Single substitutions in a minibinder against an alphaproteobacterial attachment protein

The target is an attachment protein from Alphaproteobacteria, or possibly one domain of it, with the sequence: MLLPHGTVVALIDGKHFELYRNAGDEAEPQLTAMDAPKLDSHNHSGVGHHSSAGNHAGHQVEEDAHAIAAVEWLNSQVLGHKLDKLVVIAPPRTLGEVRKHYHKQTERAVLKELGKSLIGKQAGDIVAALREKG

The starting design is a 91-residue minibinder with the sequence: SLSALFNRLYELLAEQPQLSGEQVLRIILRELRPSDDEAIFFFIITDAIVRGEDATAEPDESPESRQFRLGMRGFRDALRRELRRRLRRRQ

Backbone model:
Amino acid sequence: MLLPHGTVVALIDGKHFELYRNAGDEAEPQLTAMDAPKLDSHNHSGVGHHSSAGNHAGHQVEEDAHAIAAVEWLNSQVLGHKLDKLVVIAPPRTLGEVRKHYHKQTERAVLKELGKSLIGKQAGDIVAALREKG
Amino acid sequence: SLSALFNRLYELLAEQPQLSGEQVLRIILRELRPSDDEAIFFFIITDAIVRGEDATAEPDESPESRQFRLGMRGFRDALRRELRRRLRRRQ
């Protein structure tokens, strides 16, 4: 519930990766947007885009790969000493995939998880969602 | 699995930073023997990590953070060369 200063809030779904950092304190969180890496696998079409035959099968593989890329990026930030505290917000399927790929140190850094999509929501809505008791 | 590949990579980068990207790659290939598909996904994700980290690197980055970032970049470059070698063997 309480959101320490500097906590990173990661919003992940099958196509999007948005990052916020709490620039405020726990009493008055102020989420500010951060630059997020582009995890677009389409830039690697020459390396192995061989699931193009099946429409929904190809999309499923890309969405899983996107979720994995997002969590491995988070792992790299924790292990690279750039990320201390983390909140993960993702719809249930994406969250399930993300959980499979937490490094142990990343898992310890996670303060809270929300199993819903808040992609595109404003900072105030995200803060309100984090304060709700499930 | 991808998780095993990444966990081993993270371990080597943190515990043996003196290893080059090529040396790290050779250890991982020998121990885990990823399939071509696994190696492709391993590259796609490591490349995304490196590109994201290069875009957000801070000038006052700690020595530990810089060492890990550059190690990941060196590994990504080595993995790209490995994928090119695998593609050539198929021709």

All structures and binding outcomes described here come from computational prediction, and none has been measured.

The site centres on a target helix that presents A65, I68, A69, E72, W73, N75, S76 and L79. Around it lie a long target loop running through P37, K38 and V47, a loop bearing K82, and a patch formed by K100, H101 and H103. In the starting design, binder helix 1 reaches this patch and brings F6 and Y10 against target E72. Binder helix 3 lies along the central helix and the long loop, while helix 4 and the loop before it meet the region around target K82. Each trial makes one substitution in the running best and is judged against it.

Trial 1. Introducing F6M raises predicted binding to the target. In binder helix 1, both the phenylalanine and the methionine rest against target E72. Elsewhere, binder Y10 gains contact with target S76, while binder L2 loses its packing with target I68 and binder E53 its hydrogen bond to target S76. A flexible methionine may fit beside E72 more easily than a rigid ring does. F6M is carried forward.

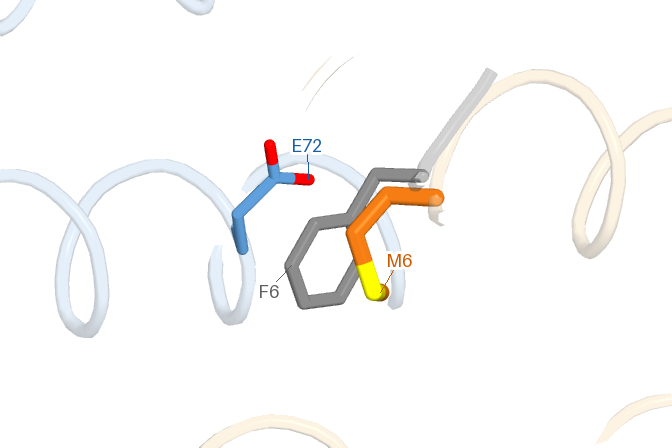
F6M beside target E72, with the old side chain in gray, the new one in orange and the target's residues in blue. Here and below, any dashes link polar atoms that lie close in one sampled model; the discussion ignores those that don't recur across predictions.

Trial 2. Here G52S keeps modelled binding about steady. The glycine, in helix 3, only grazes target P37 and W73, whereas serine sits against both and forms a hydrogen bond to W73. These added contacts bring no clear benefit, and the running best retains glycine.

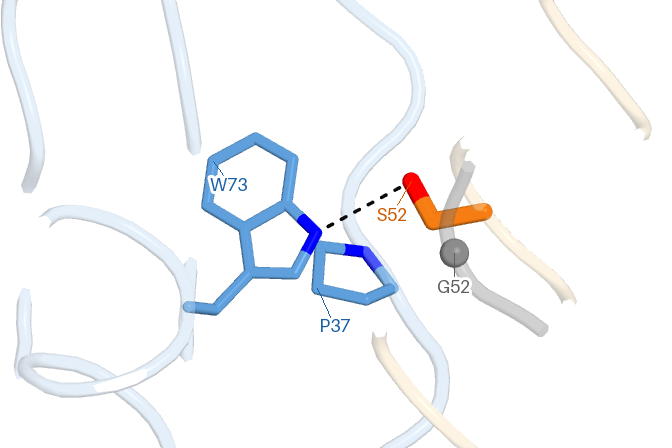
G52S with target P37 and W73.

Trial 3. Computed affinity following A55Q turns out far higher. Alanine at this helix 3 position makes only marginal contact with target D35. The longer glutamine lies against target P37 and hydrogen bonds to the backbone of target K38. Binder E61 also gains packing with target K82, although binder I49 loses contact with target W73. The gain plausibly comes from a side chain long enough to reach the loop and polar enough to pair with its backbone. A55Q joins the running best.

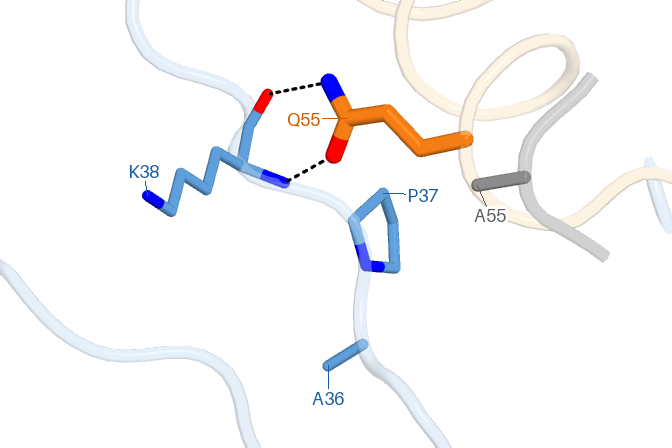
A55Q with target A36, P37 and K38.

Trial 4. Predicted binding to the target, given M6Y, drops sharply. Tyrosine meets target E72 just as methionine does, and binder Q55 loses its contact with target P37, so the contacts hardly explain the size of the loss. Since both aromatic residues rank below methionine, a bulky ring probably suits this position poorly, and the added hydroxyl may worsen the fit. Methionine stays.

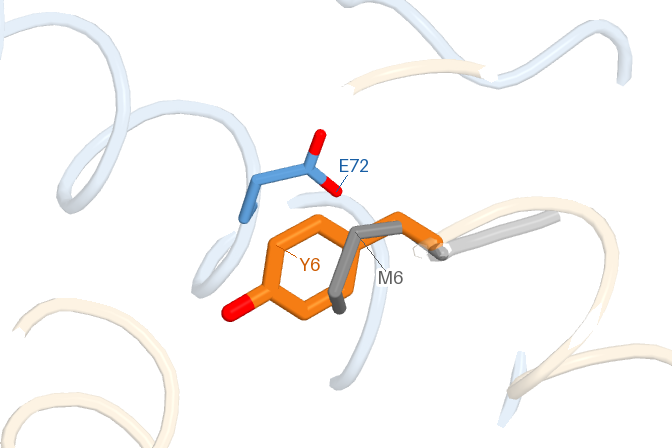
M6Y with target E72.

Trial 5. With R69P, what happens to modelled binding is that it goes down. The arginine in helix 4 holds a positive charge near target K82, and proline removes that repulsion while scarcely reaching the lysine. Binder E53 gains a salt bridge to K82, but binder E61 and S65 lose their packing against it, and S65 loses its hydrogen bond to the backbone of target G80. Proline lacks the amide hydrogen that a helix uses, so it probably distorts this segment. Arginine is retained.

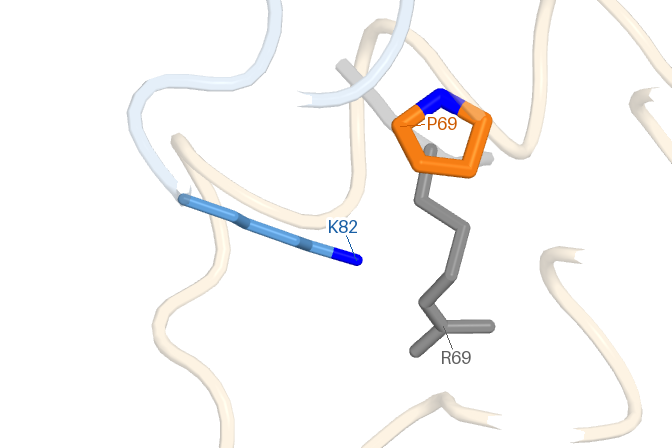
R69P with target K82.

Trial 6. With L2R applied, binding is expected to be reduced. The leucine near the start of helix 1 brushes target I68 and H101, whereas arginine finds no stable partner. Binder E53 gains a salt bridge to target K82, and binder Q55 loses contact with target P37. A long, charged side chain may be a poor neighbour for the nonpolar target I68, though the contacts offer little evidence. The substitution is not kept.

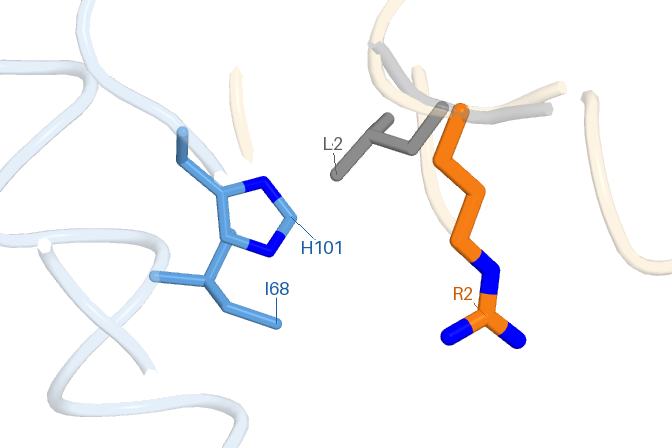
L2R with target I68 and H101.

Trial 7. Introducing Y10Q greatly lowers predicted binding. From helix 1, the tyrosine hydrogen bonds to both the side chain and the backbone of target E72 and lies against target N75, S76 and L79. The glutamine variant cannot be placed reliably on the target, so its contacts are unknown. Tyrosine appears to act as an anchor, combining a broad ring with a hydroxyl in a way that glutamine cannot copy. It remains in the running best.

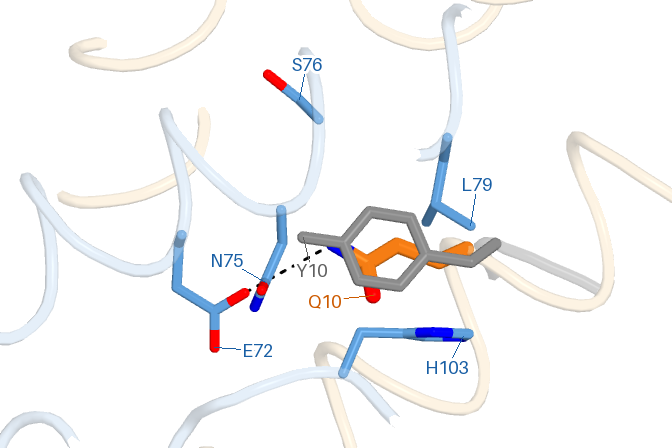
Y10Q with target E72, N75, S76, L79 and H103.

Trial 8. Here I45R keeps computed binding roughly steady. The isoleucine in helix 3 covers target I68, A69 and E72, and arginine preserves the contacts with A69 and E72. Binder F41 loses its hold on target A65 and I68, as does binder I49 on target E72. Meanwhile binder N7 and E11 engage target H103, and binder T56 meets target D35. The gains and losses may cancel, and isoleucine stays.

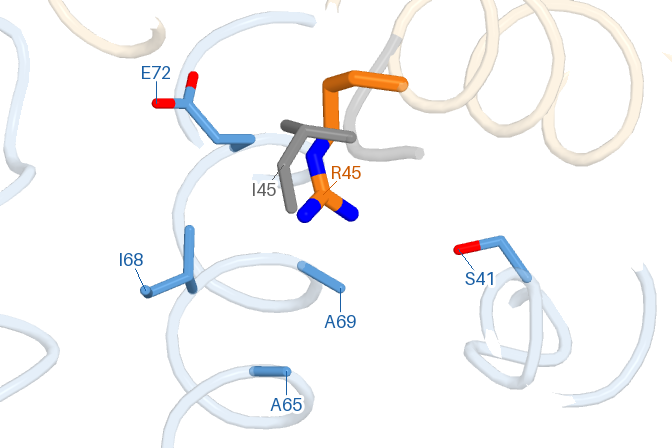
I45R with target S41, A65, I68, A69 and E72.

Trial 9. Predicted affinity following I49V turns out higher. Isoleucine at this helix 3 position rests against target E72, while the smaller valine contacts both E72 and W73. The backbone of binder G52 gains a hydrogen bond to target W73, binder E53 settles against target S76, and binder S3 bonds to the backbone of target K100, although binder E61 loses packing with target K82. Trimming one carbon may let the helix seat more closely. I49V is carried forward.

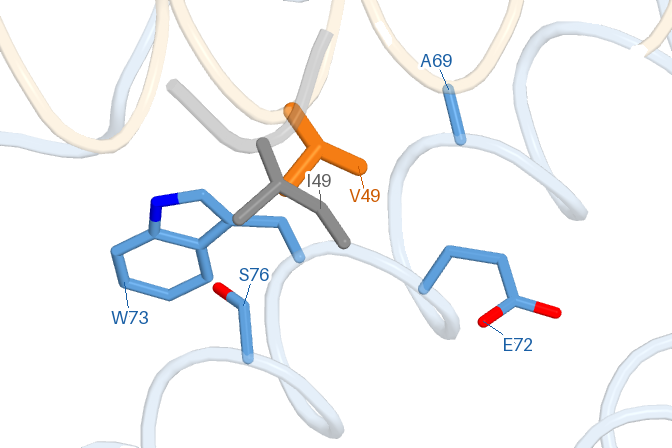
I49V with target A69, E72, W73 and S76.

Trial 10. Modelled binding, given R80Q, stays about level. The arginine in helix 4 makes glancing contact with target S45, and glutamine does much the same with target V47. The position seems peripheral to the interface, and the running best is unchanged.

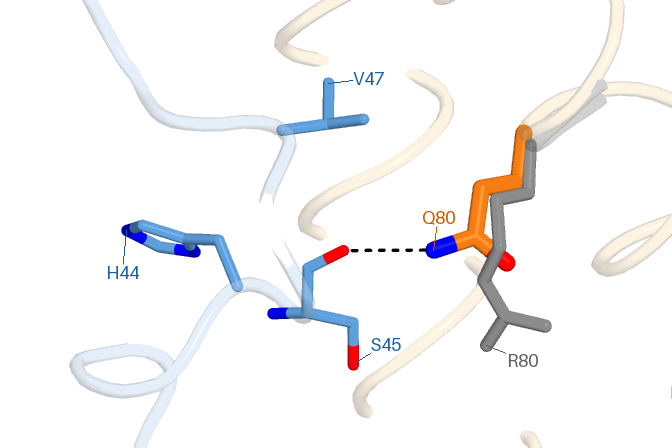
R80Q with target H44, S45 and V47.

Trial 11. With E53M, computed binding more or less stays put. The glutamate in helix 3 lies against target S76 and hydrogen bonds to it, whereas methionine keeps only the packing. Also lost are the salt bridge from binder E61 to target K82 and the contacts of binder S65 with K82 and binder Y10 with target H103. The contacts do not explain why these losses cost so little. Glutamate is retained.

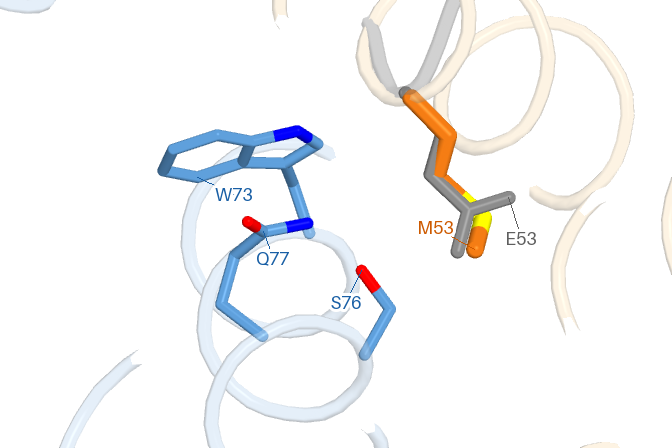
E53M with target W73, S76 and Q77.

Trial 12. With L2V applied, binding is expected to be maintained. Valine, like leucine, only skims target I68 and H101. Binder S3 gains packing with target H101, while binder Y10 loses contact with target H103. Set beside L2R, this suggests that the edge of helix 1 tolerates a smaller nonpolar residue better than a long, charged one. Leucine stays.

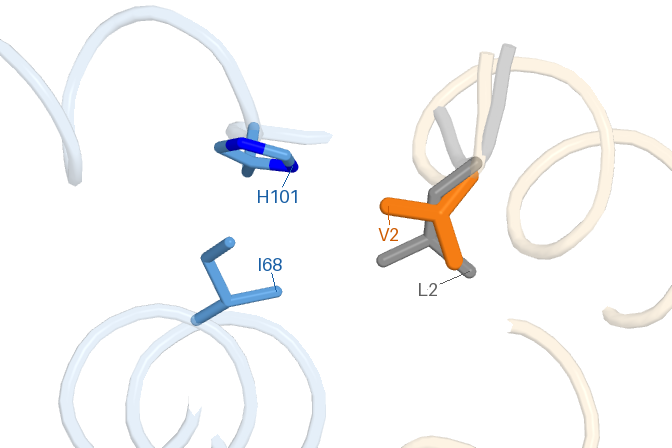
L2V with target I68 and H101.

Trial 13. Introducing I44K leaves predicted binding essentially intact. The isoleucine in helix 3 lightly contacts target S41 and H49, whereas lysine lies against S41 and forms a salt bridge with target E62. An ion pair often repays little more than the cost of taking water from its charges, which may be the case here. The substitution is not adopted.

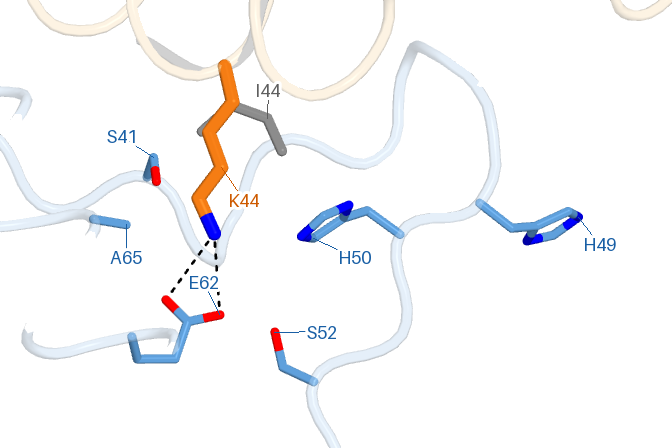
I44K with target S41, H49, H50, S52, E62 and A65.

Trial 14. Here F41H keeps modelled binding about steady. The phenylalanine in helix 3 rests on target A65 and I68, while the more polar histidine makes no lasting contact. Binder L83 also loses contact with target V47. This nonpolar packing apparently contributes less than its appearance suggests, but the running best keeps phenylalanine.

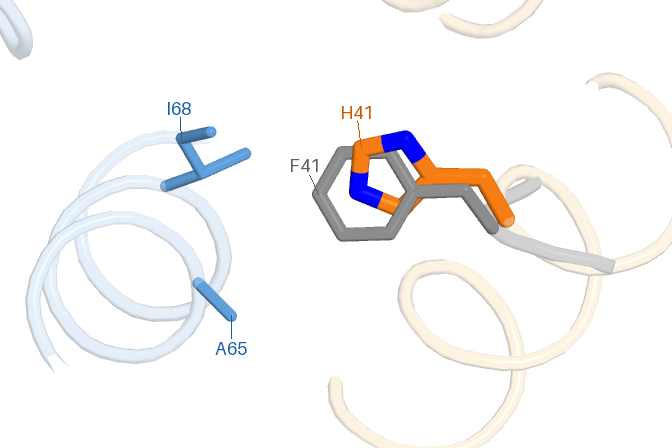
F41H with target A65 and I68.

Trial 15. Computed affinity following I44V turns out nearly unchanged. Both branched side chains sit at the limit of contact with target S41 and H49. Together with I44K, this points to a permissive position on helix 3. Isoleucine is retained.

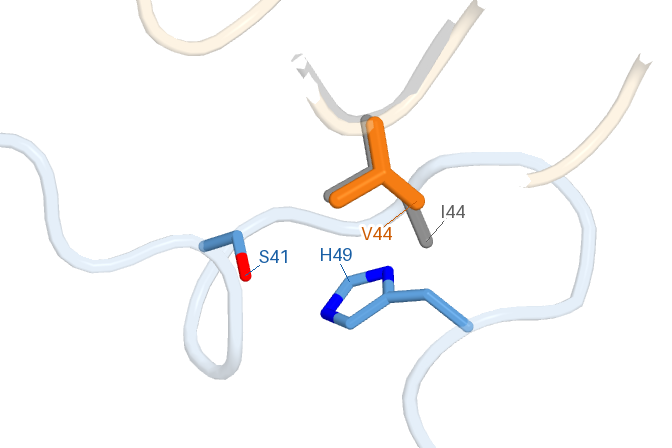
I44V with target S41 and H49.

Trial 16. Predicted binding, given I45M, stays about level. Methionine keeps the isoleucine's contacts with target I68 and A69 and exchanges target E72 for A65. Binder F41 loses target A65 and I68, and binder E53 loses its hydrogen bond to target S76, while binder E11 gains packing and a hydrogen bond with target H103. As with I45R, a longer side chain seems to redistribute contacts without net benefit. The running best is unchanged.

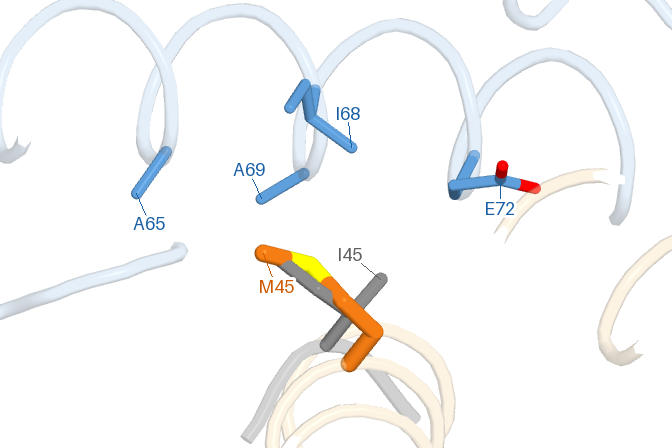
I45M with target A65, I68, A69 and E72.

Trial 17. With E61Q, modelled binding goes down. The glutamate, in the loop before helix 4, forms a salt bridge with target K82, which the neutral glutamine hardly contacts. Binder E53 also loses packing with target S76, and binder Q55 with target K38. Because the two side chains are similar in size, the missing charge is the likely cause. E53M loses the same bridge without clear penalty, however, so a negative charge near K82 may matter more than the exact pairing. Glutamate stays.

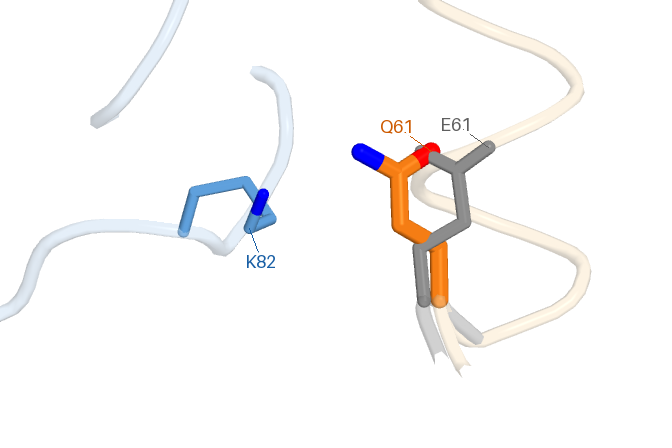
E61Q with target K82.

The best design overall carries F6M + I49V + A55Q. It ranks far above the start in predicted binding, and its interface is modelled with confidence. Its sequence is: SLSALMNRLYELLAEQPQLSGEQVLRIILRELRPSDDEAIFFFIITDAVVRGEDQTAEPDESPESRQFRLGMRGFRDALRRELRRRLRRRQ

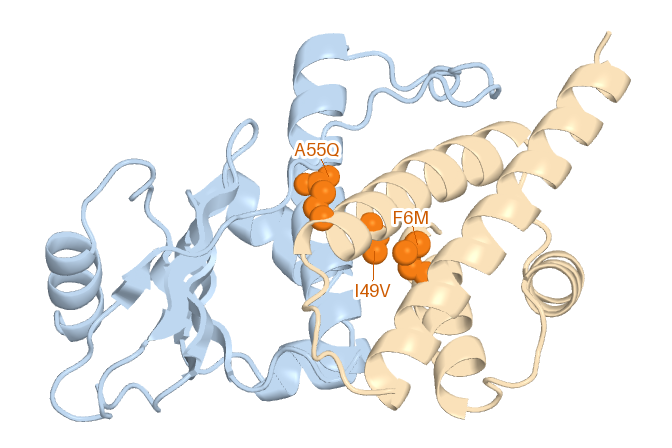
The whole final complex, with the target in pale blue, the binder in pale orange and the side chains that differ from the start as orange spheres.

The predictions favor a binder that grips the central target helix and holds the loops on either side. On the helix, they favor tyrosine at binder position 10, hydrogen bonded to target E72, with a flexible methionine at position 6 and a compact valine at position 49, the latter against target E72 and W73. At the loops, they favor glutamine at binder position 55, reaching target P37 and the backbone of K38, and a negative charge at binder position 61, facing target K82.

Binder positions 41, 44, 45, 52, 53 and 80 accept the alternatives tried, and an added hydrogen bond or salt bridge there does not by itself improve predicted binding. The predictions argue against aromatic rings at binder position 6, especially tyrosine, against arginine at position 2 and proline at position 69 in helix 4, and against giving up either Y10 or E61 for glutamine.